Scientist: The target is a YlbF family regulator from Bellilinea caldifistulae: MDNPILQNDTPQTNVNFLSEALQNLIDHLTHSEAFIRFRNAEQALMNDSTALDLLNQLARLQQTLKTQQRNNQPTEETLGHLRQLQLQVAEHPLIQDYEYSRETYIALIRQVNQQISQLIRLDFAALTRR

The starting design is an 82-residue minibinder: MTYEEKLEILEELAEEMGGGSEEFMEKFKKYAKKYKDPKKQNLAVSIAIMILRRFKERGSPFDVEVLIDLIEFFVELELKNQ

Modelled complex:
Amino acid sequence: MDNPILQNDTPQTNVNFLSEALQNLIDHLTHSEAFIRFRNAEQALMNDSTALDLLNQLARLQQTLKTQQRNNQPTEETLGHLRQLQLQVAEHPLIQDYEYSRETYIALIRQVNQQISQLIRLDFAALTRR
Amino acid sequence: MTYEEKLEILEELAEEMGGGSEEFMEKFKKYAKKYKDPKKQNLAVSIAIMILRRFKERGSPFDVEVLIDLIEFFVELELKNQ
């Protein structure tokens, strides 16, 4: 597949090495075992109507609370419902698995970024103060 | 394209990728402004667009801090190669 980034008028169109390095990095991250586990957990969550209903209710109550706070309206009943729903969400095994696998994958990305940044800093310490 | 025009594209991409778009845009703008040179700011937003498009294309989730760190890494790498 062509990289559409080059066809979208970015000002770095002449940097083939950088574009290829970025593409390869993201391709390897999304072919990792951690990403595959995340995608499997995501698919399981998306196929479970009970879990999706809980998450939709949570989103609606959070929006209701935001509106009440902005309008200085009473929030006690909404907070009570939100607490009970948050407990149900926290105990749902598919939601737990989704969140755990997502966090595990993001931690992999963070570790890769840190390793690359350390190598660059060793080579360019005067130019790359992070 | 100008930095501001590219910034609008970046904001649309961040909003399409879900929650955290306001935090991402705030942190990205703060990062980009530390470059005083408008050409470097323009480069930074171009690299940000490229990274977000690839994350979206692959369905990869992100954390705002991870994304900003990745953008900064590739911007600094590109600046070194010029």

Where do they meet?

Colleague: Binder helix 3 lies against target L22, I26 and T30. The following loop reaches target F38, Y105 and I106, and helix 4 covers a hydrophobic surface including target L18, L25, I109 and I120. All structures and binding outcomes here are computed, not measured.

Scientist: In the binder's loop, D63 touches target I106 and forms a salt bridge with R110. Would D63->G hold the target more firmly?

Colleague: No, far less firmly in the prediction, with no reliable pose. Glycine removes the charge and may loosen the loop.

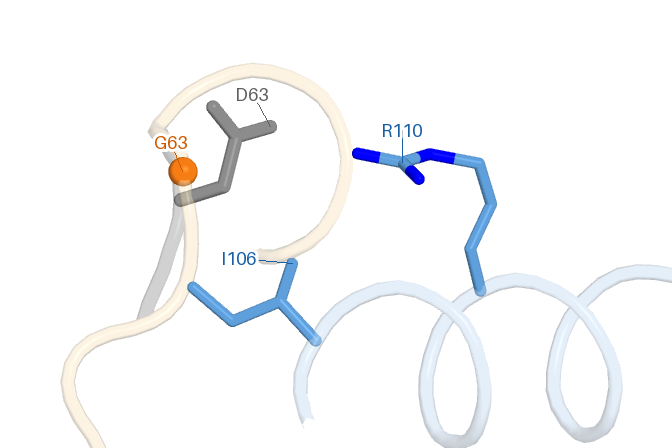
D63->G beside target I106 and R110, with the old side chain gray, the new orange and target residues blue. Throughout, dashed lines are the polar contacts of just the one model drawn; the discussion ignores those that don't recur across predictions.

Scientist: Binder L70, on helix 4, grazes target L25 and N113. Does binding rise after L70->K?

Colleague: No, predicted binding falls sharply, and the placement is uncertain. Lysine probably brings a charge into mostly nonpolar surroundings.

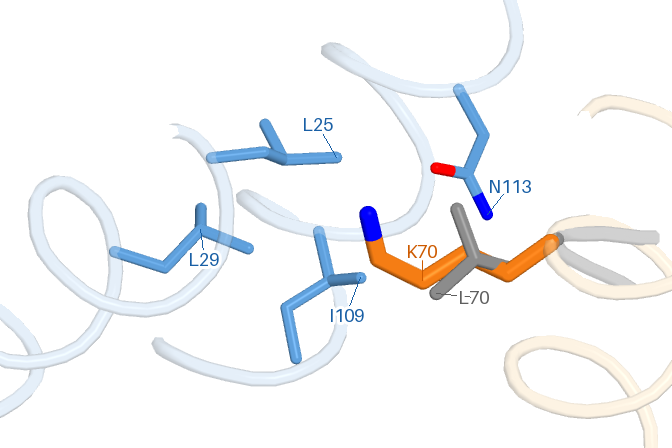
L70->K with target L25, L29, I109 and N113.

Scientist: Binder loop residue F62 brushes target R102 and I106. On helix 4, D69 brushes target N113 and E76 has no steady partner. Is it true that F62->S/D69->E/E76->V binds about like the parent?

Colleague: False; it is predicted to bind far worse, without a convincing pose. The three replacements cannot be separated here.

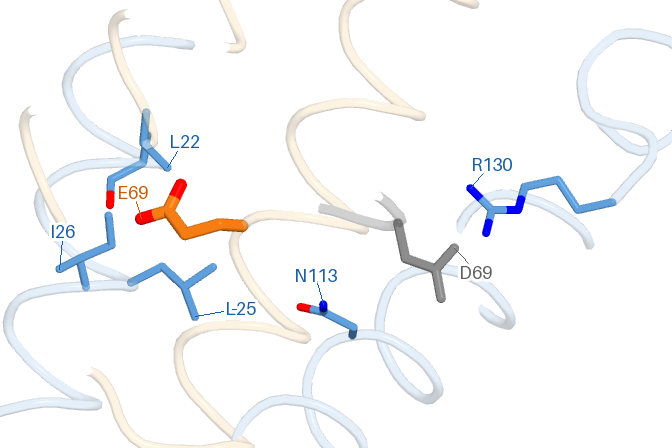
D69->E with target L22, L25, I26 and N113.

Scientist: On binder helix 3, Q41 makes no lasting contact, R54 touches target I26, and R58 meets target I26, T30 and, through a salt bridge, D27. Would Q41->N/R54->L/R58->L grip more firmly?

Colleague: No, the modelled grip is far weaker and the docking doubtful. Two leucines may suit this partly polar edge poorly, though no replacement is tested alone.

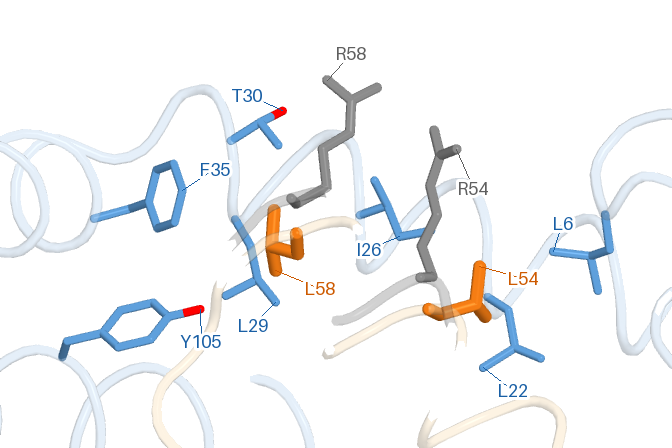
R58->L and R54->L with target L22, I26, L29 and T30.

Scientist: R58->E/E78->G/K80->E changes that same R58 plus two binder helix 4 residues: E78, which skims target L18, and K80, which rests on target F124. Does binding rise?

Colleague: Yes, predicted binding rises, and this candidate becomes the parent. E58 retains target I26 and T30 and adds a backbone hydrogen bond with R39, while G78 and E80 keep the old contacts. Binder L43 and N81 gain target T10 and F17, but the loop loses its polar links to target Y105 and R110. No single replacement can take the credit from this comparison.

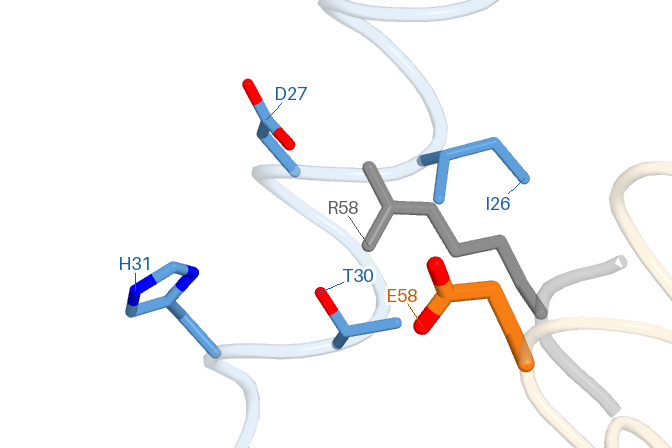
R58->E with target I26, D27, T30 and H31.

Scientist: G78->E restores glutamate where the binder skims target L18. True or false: it binds about like the new parent?

Colleague: False; computed binding is far worse, with no dependable pose. Glycine matters in this background, perhaps by leaving room for the target helix.

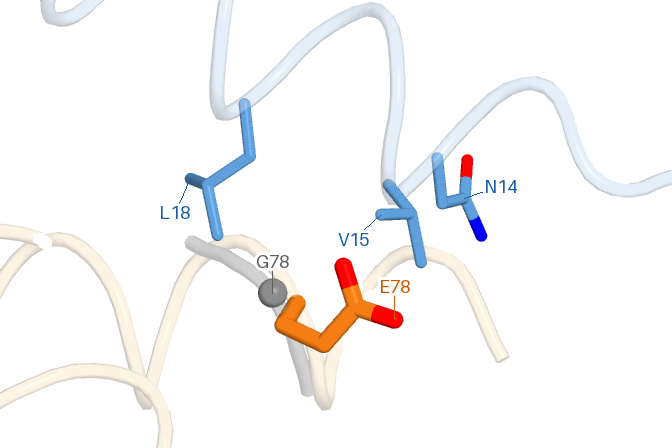
G78->E with target N14, V15 and L18.

Scientist: Binder L70 now sits against target N113. Would L70->D hold more firmly?

Colleague: No, a much weaker hold is expected, and no clear pose emerges. Both charges fare badly here, suggesting a cost for burying them.

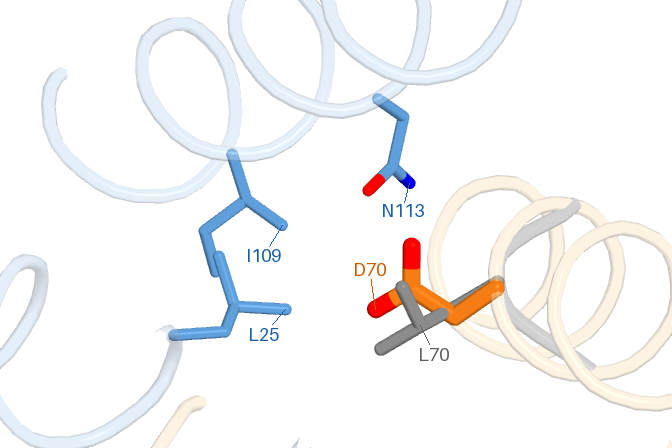
L70->D with target L25, I109 and N113.

Scientist: F55, on binder helix 3, leans on target I26. Does binding rise with F55->I?

Colleague: No, it drops steeply in the prediction, leaving the pose unsettled. Isoleucine is hydrophobic too, but its shorter, branched shape probably cannot fill the ring's space.

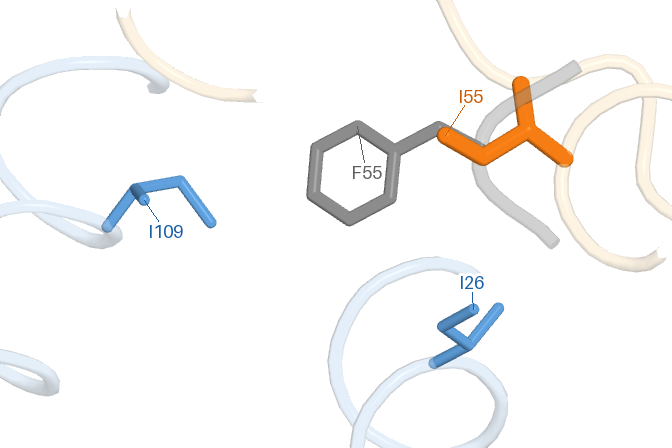
F55->I with target I26 and I109.

Scientist: Binder E80 rests on target F124. Is it true that reverting it, E80->K, leaves binding about equal?

Colleague: False; the candidate is predicted to bind better and becomes the parent, keeping E58 and G78. K80 has no steady contact, so packing does not explain the gain. A positive charge may be more welcome near target D123.

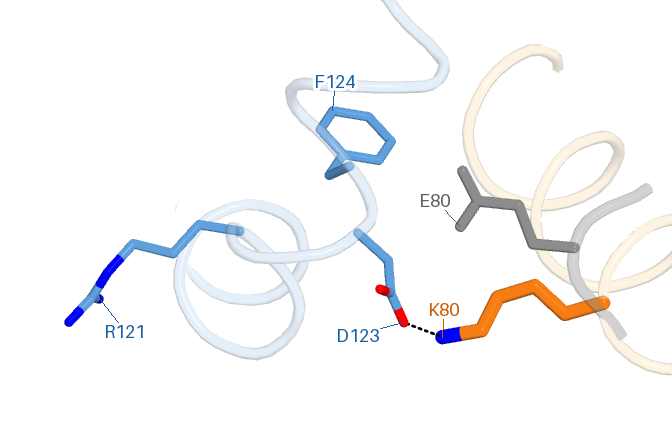
E80->K with target R121, D123 and F124.

Scientist: Binder E76 still has no regular target partner. Would E76->D tighten the hold?

Colleague: No, the predicted hold is far weaker. D76 has no partner either, but hydrogen bonds vanish from binder R54 to target Q23 and from binder V66 to target N113. Aspartate favors helices less than glutamate, so the effect may be indirect.

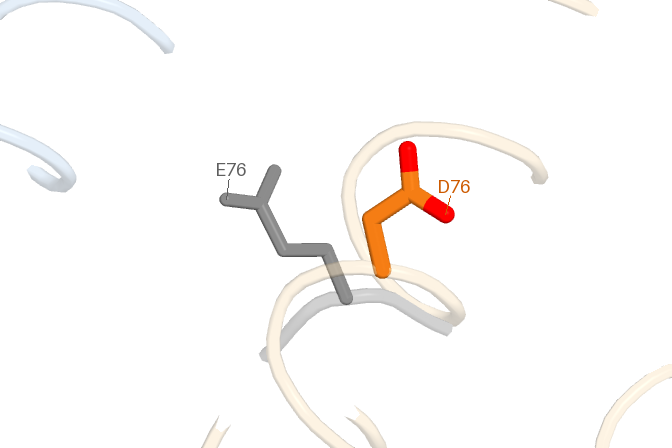
E76->D, with no target residue near enough to draw.

Scientist: F74, on binder helix 4, covers target A21, L22 and L25. Does binding rise after F74->M?

Colleague: No, computed binding stays about flat, and the parent is kept. M74 meets target L18 and L22, binder L70 shifts from target N113 to L25, and binder K6 hydrogen-bonds to the backbone of target I5. Flexible, nonpolar methionine seems able to stand in for the ring.

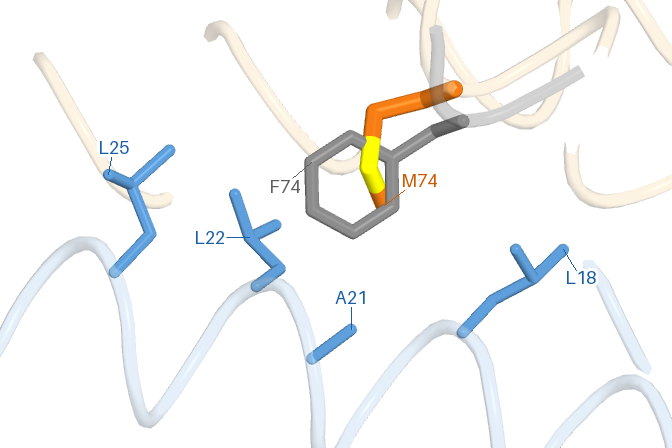
F74->M with target L18, A21, L22 and L25.

Scientist: I47, on binder helix 3, presses against target L18. True or false: I47->K binds about equally?

Colleague: False; modelled binding is far worse, with no trustworthy placement. A leucine surface probably offers nothing to offset burying lysine's charge.

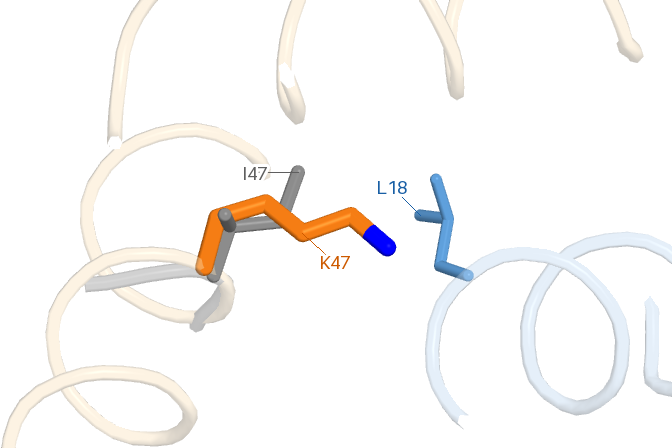
I47->K with target L18.

Scientist: Binder F74 covers target A21, L22 and L25, binder E76 is unpartnered, and L77, on the same helix, touches target F17 and L18. Would F74->G/E76->F/L77->V hold more firmly?

Colleague: No, far less firmly by prediction. F76 reaches target I120 and F124, but G74 only grazes target L18 and L22, and V77 keeps just L18. Lost hydrophobic bulk plausibly outweighs the contacts gained, though the individual effects are unresolved.

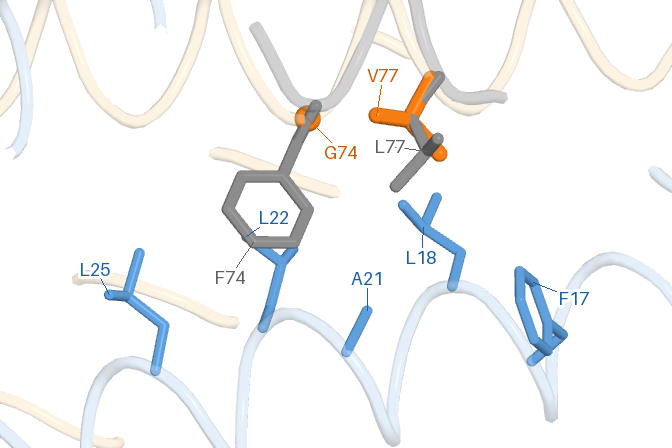
F74->G and L77->V with target F17, L18, A21, L22 and L25.

Scientist: Binder L43, on helix 3, brushes target T10, and binder D63 touches target I106. V66, on binder helix 4, meets target I109 and R110, with a backbone hydrogen bond to N113. Does binding rise after L43->M/D63->G/V66->A?

Colleague: No, expected binding falls greatly, and the pose is unclear. D63->G alone harms the starting design's prediction, so it may contribute again.

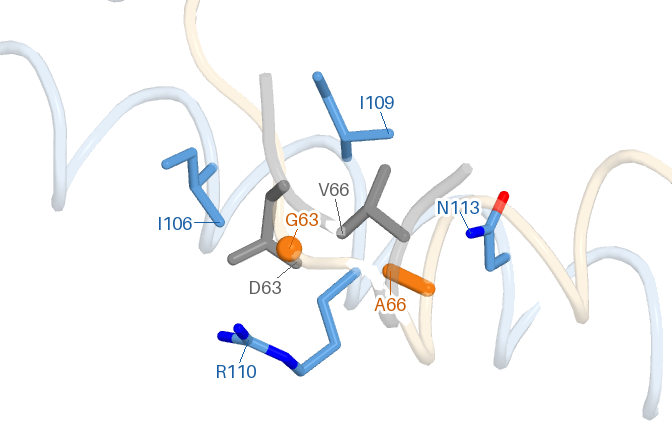
V66->A and D63->G with target I106, I109, R110 and N113.

Scientist: L77->R replaces the binder leucine against target F17 and L18. Is it true that binding stays about equal?

Colleague: False; it is predicted to be worse. R77 lies against target F124 instead, and binder N81 loses target F17. The long, charged side chain apparently abandons the patch leucine covers.

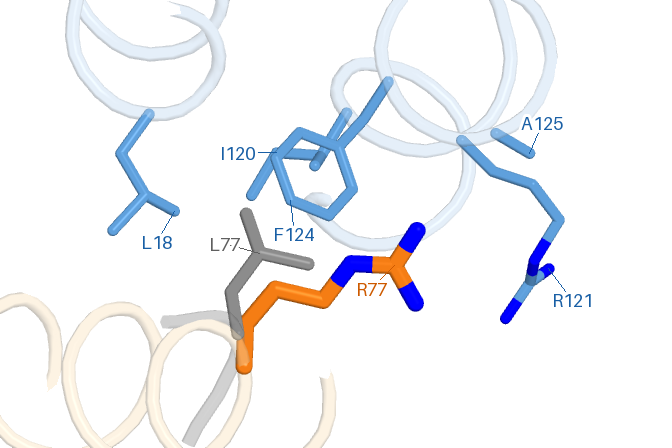
L77->R with target L18, I120, R121 and F124.

Scientist: S60, in the binder's loop, lightly touches target F35 and Y105. Would S60->H hold more firmly?

Colleague: Yes, more firmly in the prediction, and it is carried forward. H60 nestles against target L29, T30 and F35 and hydrogen-bonds to T30 and Y105. Its ring likely fills space serine leaves empty while satisfying both hydroxyls. Binder S46 and M50 also gain target I5, and binder R54 trades target L22 for a salt bridge with D27.

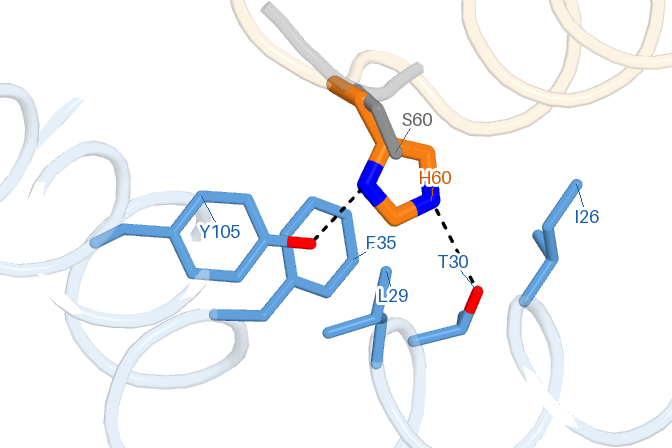
S60->H with target I26, L29, T30, F35 and Y105.

Scientist: Which design is best overall?

Colleague: That candidate, carrying R58->E/S60->H/E78->G. It has a confidently modelled interface and is predicted to bind far better than the start: MTYEEKLEILEELAEEMGGGSEEFMEKFKKYAKKYKDPKKQNLAVSIAIMILRRFKEEGHPFDVEVLIDLIEFFVELGLKNQ

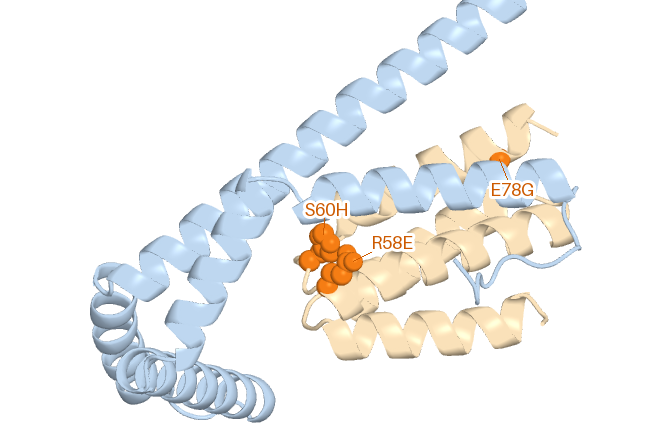
The whole final complex, with the target pale blue, the binder pale orange and side chains differing from the start as orange spheres.

Scientist: What does this target want from a binder?

Colleague: The predictions favor hydrophobic side chains along target F17 to I26: binder I47, L70 and L77, phenylalanine over isoleucine at 55, and phenylalanine or methionine at 74. In the binder's loop, they favor histidine at 60, which both packs and hydrogen-bonds, and aspartate over glycine at 63. Near the end of helix 4, they prefer glycine at 78 and lysine at 80 to glutamate. They disfavor charges at binder 47, 70 and 77, and shortening E76 to aspartate, even though that residue makes no steady contact with the target.